The surface covered by this nanobody lay mostly along helices, where leucines, alanines and glycines were mixed with serines, histidines and acidic side chains. It belonged to a DUF86 domain-containing protein from Actinomycetes, and the sequence used may be just one domain of it.

The target: MVDETRVSRLLLALSEELGFLAEEAAAPVARQQDRAVRRGVKYALATAVEACVDIAHHVCASEGWGPLNNNAHSMLVLSRHGVLSADLAGRMSRAVGFRNVLVHEYIEVDEELVTARLADHGDLHEFAAAVAEFVTRSAER

The starting nanobody: EVQLVESGGGLVQAGGSLRLSCVASGITFIGYPLAWYRQPPGNERDWVATIGDRGANYADSVKGRFTVSRDNAKNTLYLQMNSLEPEDTATYYCWDLPYLIWGQGTLVTVSS

Folding the sequences together gives this model.
Amino acid sequence: MVDETRVSRLLLALSEELGFLAEEAAAPVARQQDRAVRRGVKYALATAVEACVDIAHHVCASEGWGPLNNNAHSMLVLSRHGVLSADLAGRMSRAVGFRNVLVHEYIEVDEELVTARLADHGDLHEFAAAVAEFVTRSAER
Amino acid sequence: EVQLVESGGGLVQAGGSLRLSCVASGITFIGYPLAWYRQPPGNERDWVATIGDRGANYADSVKGRFTVSRDNAKNTLYLQMNSLEPEDTATYYCWDLPYLIWGQGTLVTVSS
């Protein structure tokens, strides 16, 4: 059985990053080009995806849908069990790949991709909705 | 107990406008994002907009036409919908991410 309190805390963490990203996406270009702001955006993108992965792992573990091969695989497992659509699971798997670039190596990140993800992070919002719906449905049982 | 109540839906012709409201009880809106979602007939729930303390983000399909706002003193979230299209037909829900709670929704029907 999924732990609603744990999911709620992880969704709160995700929500805070989404709020930050929404503010920075609406900011003037000059602010978006500021070095400190860009570092914050990269951190927020990475942290948001990490929260999604943590949720996916918790749901899979709680439902007995393991073992998981890696973080991206958890998204596909959620799709297999009807939590995510196949399209959303694919987009979330690619988001995991992007997060790995942001956090695991000190190499130049494609700044145009960072800009694109700041402008469009709808996949993270859709993930939050899909999980919330699943957890609510499971609690009613 | 936390409750969310959506209102303001109805039948409107294409090109028209509606303003939806979501009133919350049992919580305060301080310090976290609020969102609008919609569920078109026979389809999955789609994200519409999220509002944080100092900014908002919108799905591409509604950007420029919809505006989300909030009134913290009234615990109310609003969605102003302009230039409505038949594809906007859906039941609209507000949602408070930390509490895993949906309202009953308010139906918007846009006729051609």

Every structure and effect here came from prediction, not measurement, so real binding may differ. Residues were numbered sequentially along each chain, without an antibody scheme. Each variant was made from the best design so far, the incumbent, and compared with it.

We began with G55S in the binder's CDR2. The starting design could not be placed reliably on the target, so the glycine had no known partners. The substitution was expected to hurt. The variant had no dependable placement either, leaving no contacts to explain why.

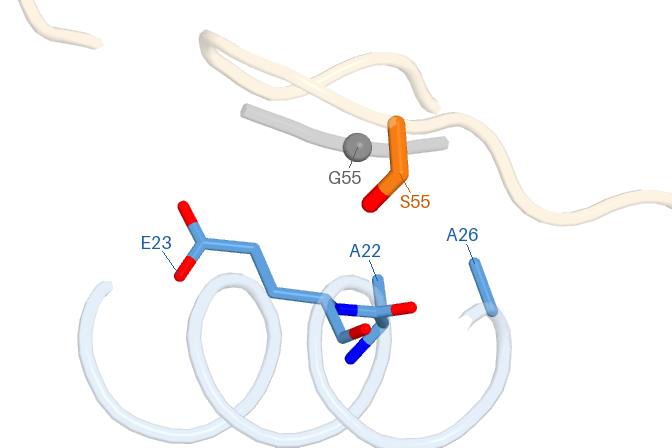
G55S near target A22, E23 and A26, with the old side chain gray, the new one orange and the target's residues blue. Each close-up shows one of several predicted models, with close polar atoms joined by dashes; only those that persist from model to model count as bonds in the text.

Next came P33N+N57D, in CDR1 and CDR2, again at positions without established contacts. The pair was expected to help greatly, and it became the incumbent. A definite complex emerged: binder N33 hydrogen-bonded to the backbone of target S15, while binder D57 lay against target H121 and H125 and hydrogen-bonded to both. A carboxylate is a natural partner for histidines, but the substitutions arrived together, so neither could claim the credit.

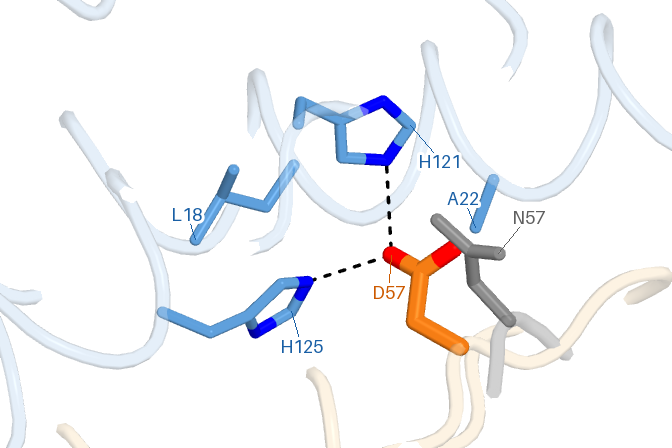
N57D with target L18, A22, H121 and H125.

R54A shortened a CDR2 arginine that rested against target E23. No real change was expected, and the incumbent stayed. Alanine still touched E23, and new contacts appeared elsewhere, with target H125, A129 and A132. At this stage, the long charged side chain seemed dispensable.

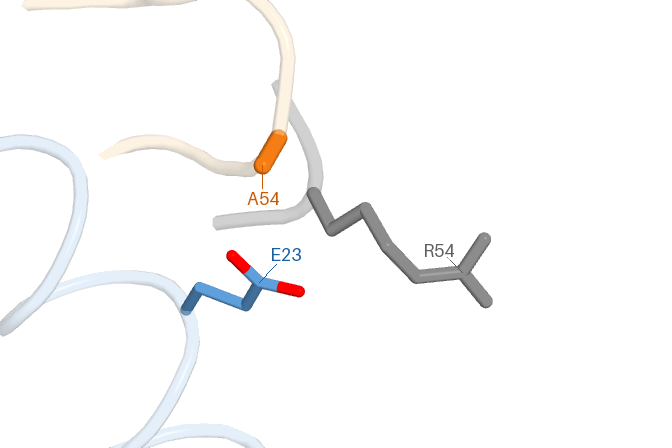
R54A beside target E23.

In CDR3, L100T replaced a leucine lying against target A132. It was expected to hurt badly. The complex lost its defined arrangement, perhaps because the shorter, partly polar threonine could not reproduce leucine's nonpolar fit.

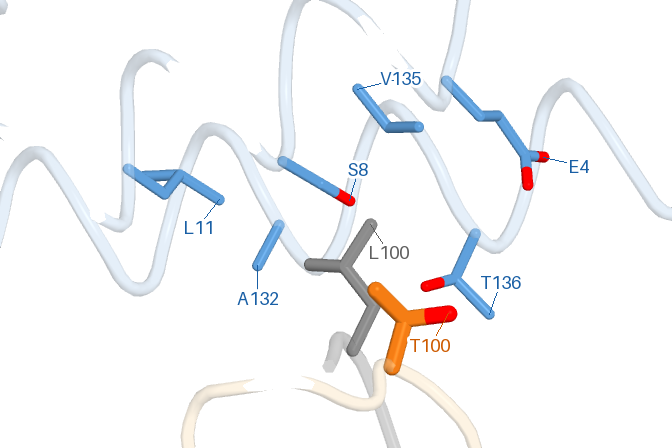
L100T, overlaid on the incumbent's pose, with target E4, S8, L11, A132, V135 and T136.

L100N put an amide in place of that same leucine at target A132. Here too, the expected harm was large. The binder again had no reliable position. Since asparagine is close to leucine in shape, this suggested that the site needed nonpolar character.

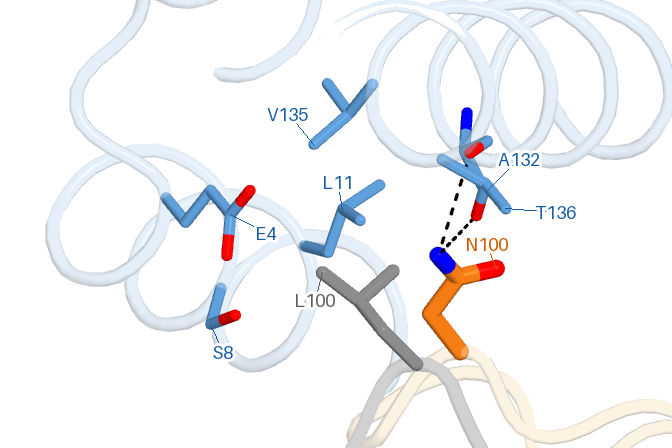
L100N with target E4, S8, L11, A132, V135 and T136.

Back in CDR1, Y32R exchanged a tyrosine that leaned on target L12. This was expected to help, and it took over as incumbent. The arginine made no lasting contact with the target. Elsewhere, binder N33 gained a hydrogen bond to target S15, binder Y37 bonded to the backbone of target H125, and binder W95 met target A129, although binder D57 stopped packing against H125. Removing the ring may have let the nanobody settle better.

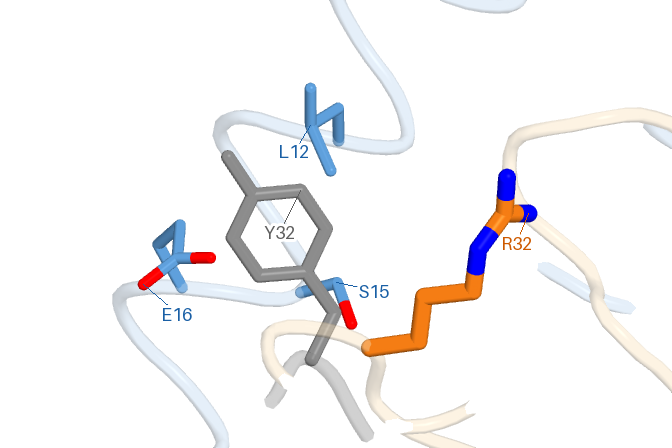
Y32R with target L12, S15 and E16.

P98R altered a CDR3 proline that sat against target L11 and L12, its backbone hydrogen-bonded to target S8. The expectation was that it would hurt severely. No trustworthy complex remained. Proline probably both shaped the loop and suited the leucines, and a flexible, charged arginine would do neither well.

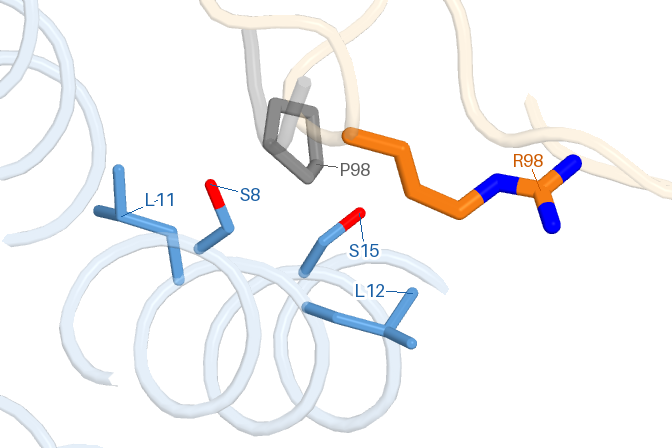
P98R with target S8, L11, L12 and S15.

N33P+G52F restored the CDR1 proline, removing the asparagine's hydrogen bonds to target S15, and put a ring on a CDR2 glycine that had no consistent partner. Together they were expected to help, and both were carried forward. Binder P33 now rested on S15, and binder F52 covered target L18, G19 and A22. In the framework, R45 gained a salt bridge to target E133, and W47 met target E126. Small glycine and alanine residues leave room on a helix for a ring to lie flat, a plausible source of the gain, though neither substitution was tested alone.

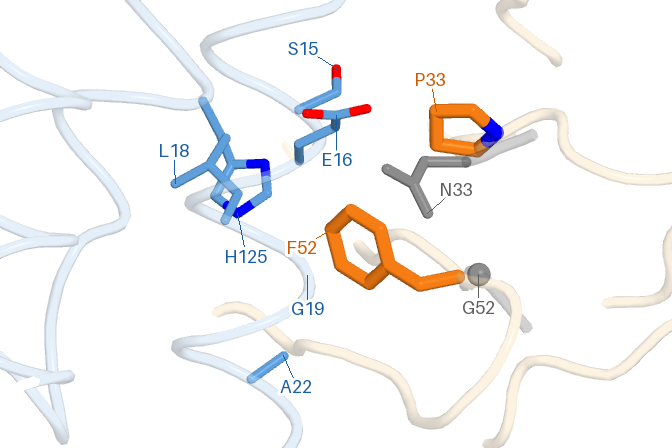
N33P+G52F with target S15, E16, L18, G19, A22 and H125.

L100T was then tried on this incumbent, where the leucine touched target E4 and A132. Once more it was expected to hurt greatly. This time a complex formed, with threonine against target A132 and V135 and its backbone bonded to target T136. But binder L97 left target A128, binder P98 left target L11, and the R45 bridge to target E133 broke. The smaller residue apparently shifted the loop at its neighbours' expense.

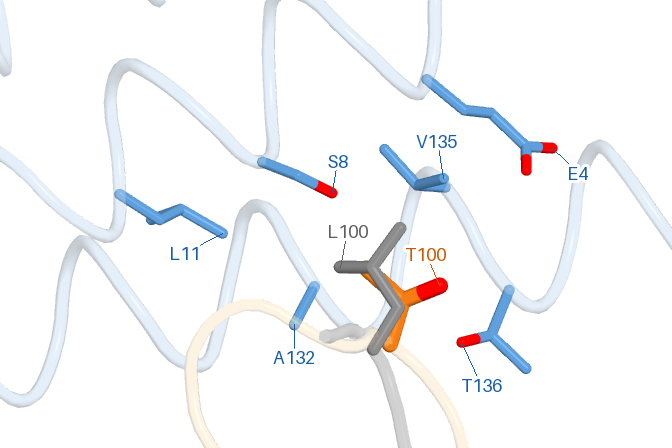
L100T with target E4, S8, L11, A132, V135 and T136.

W95M replaced the CDR3 tryptophan resting on target A129. This substitution was expected to hurt. Methionine only grazed target A132, and the framework lost both R45's bridge to target E133 and W47's packing on target E126. The broad ring may have steadied this whole side of the interface.

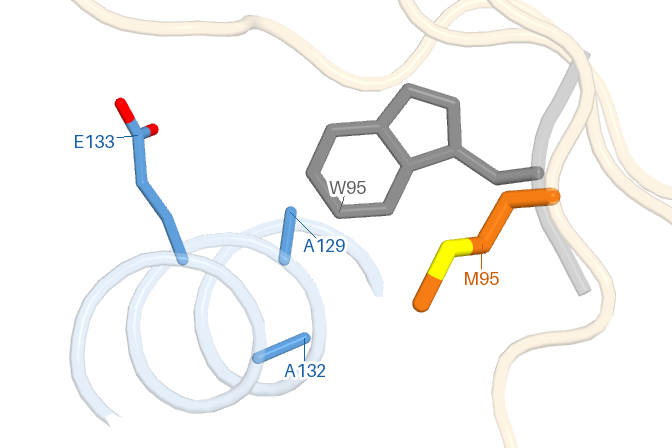
W95M with target A129, A132 and E133.

F52H changed the CDR2 ring covering target L18, G19 and A22. It was expected to make little difference and was not kept. Histidine held on to L18 and G19 but not A22, while contacts appeared elsewhere with target S85, A119 and H125. A smaller, more polar ring seemed able to do much the same job.

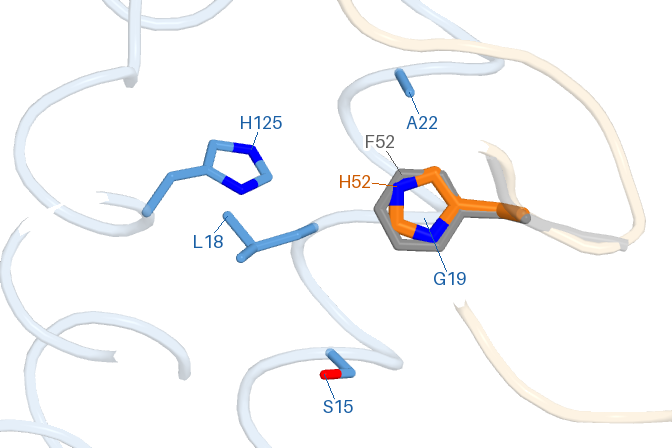
F52H with target S15, L18, G19, A22 and H125.

F52L+L97R replaced that same phenylalanine, along with a CDR3 leucine lying on target A128 and A129. The expected effect was to hurt a great deal. The binder could no longer be placed with confidence. Forcing a charge against the alanines could have been responsible, as could losing the flat ring, and this variant did not separate them.

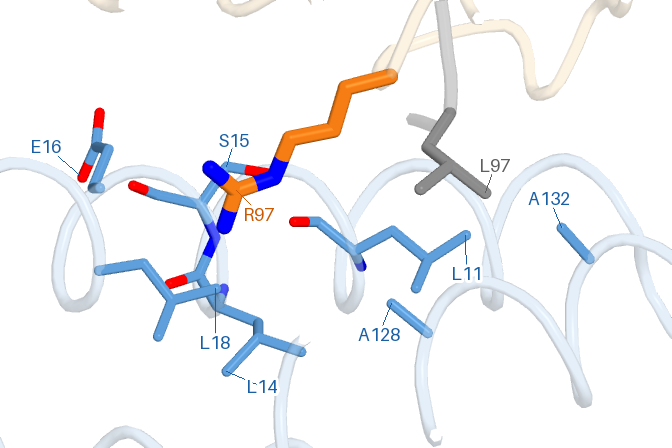
L97R, overlaid on the incumbent's pose, with target L11, L14, S15, E16, L18, A128 and A132.

Y99L swapped out a CDR3 tyrosine that touched target L12. It was expected to help, giving a new incumbent. The leucine found no steady partner, while binder K63 gained a hydrogen bond to the backbone of target A119. As with Y32R, taking a tyrosine away from L12 may have eased the fit, but the contacts did not establish a cause.

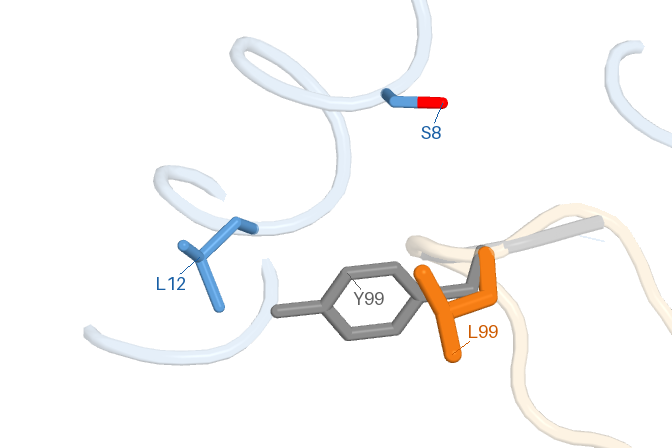
Y99L with target S8 and L12.

R54G removed the CDR2 arginine, which by now formed a salt bridge with target E23 as well as lying against it. The variant was expected to hurt substantially. Glycine hardly reached E23, and despite added packing on target H125 and A132, binder R45 lost its hold on target E126, A129 and E133. Why had alanine been tolerated earlier? The salt bridge had not yet formed then, and alanine preserved the packing, whereas glycine may also have loosened the loop.

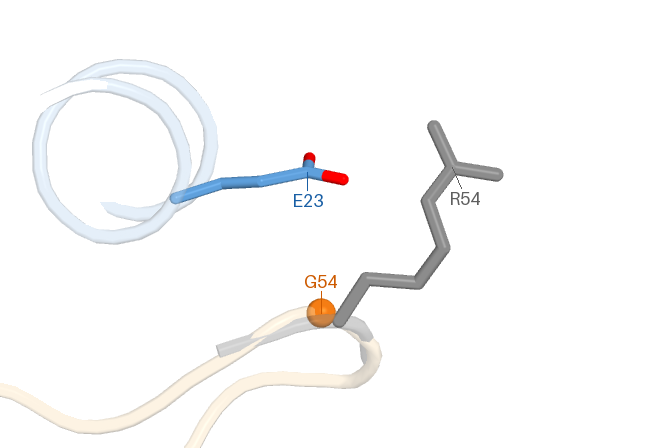
R54G beside target E23.

W95F put a smaller ring in place of the CDR3 tryptophan, which now spanned target A129 and E133. That, too, was expected to hurt badly. Phenylalanine lay on target A132 instead. Binder F52 and L100 picked up contacts, but binder R45 lost target E126 and A129, and binder L97 lost target A128. Taken with methionine, this suggested that tryptophan's full size mattered, beyond being nonpolar or aromatic.

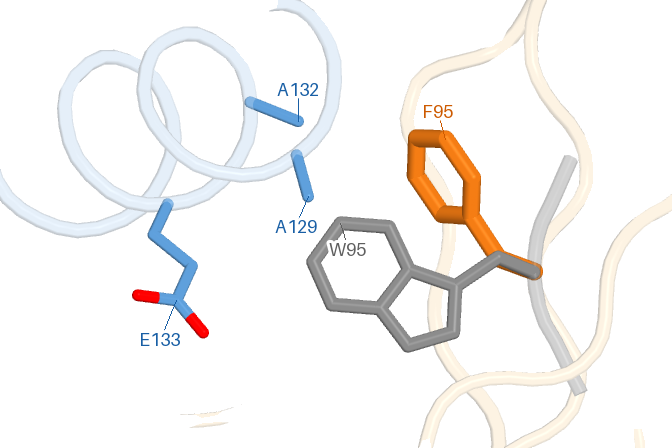
W95F with target A129, A132 and E133.

F52L+P98R changed both the ring on target L18, G19 and A22 and the proline at target S8, L11 and L12. Heavy damage was expected. There was no reliable complex to inspect. P98R alone had done the same to an earlier incumbent, so it may have sufficed here, and the effect of F52L by itself stayed unknown.

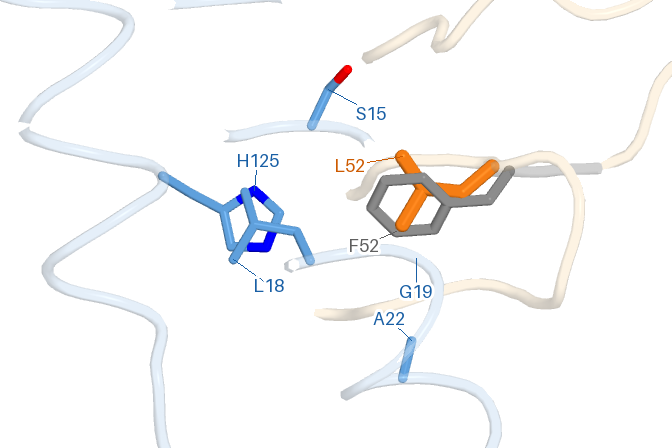
F52L with target S15, L18, G19, A22 and H125.

The best design overall was therefore the one reached with Y99L. It carried Y32R+G52F+N57D+Y99L, with position 33 back to proline. It had a confidently modelled interface and was predicted to bind far better than the start.

Its sequence: EVQLVESGGGLVQAGGSLRLSCVASGITFIGRPLAWYRQPPGNERDWVATIFDRGADYADSVKGRFTVSRDNAKNTLYLQMNSLEPEDTATYYCWDLPLLIWGQGTLVTVSS

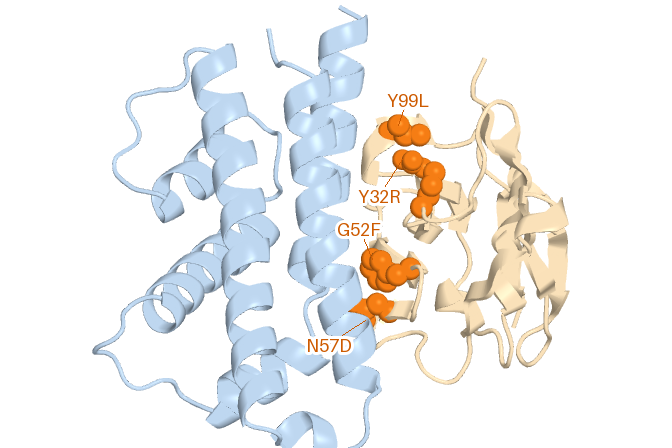
The final complex, with the target pale blue, the binder pale orange and the side chains that differ from the start as orange spheres.

So what did this target want? Above all, the predictions favored a nonpolar CDR3 fitted against its helices: tryptophan at binder position 95 over target A129 and E133, proline at 98 against target L11 and L12, and leucine at 100 against target E4 and A132. Leucine at 97 covered target A128 and A129, though it was never varied alone.

In CDR2, they favored a flat ring at 52, phenylalanine or histidine, over target L18 and G19, and arginine at 54 once it paired with target E23. Aspartate at 57 bonded to target H121 and H125, although its contribution was never isolated. The framework, left unchanged, supplied R45 against target E126 and E133, and Y37, W47, T50 and W102 along the same helix.

The predictions argued against smaller residues at binder position 95, arginine at 98, polar residues at 100 and glycine at 54. At 32 and 99, they favored giving up the tyrosines beside target L12, even for side chains that made no steady contact.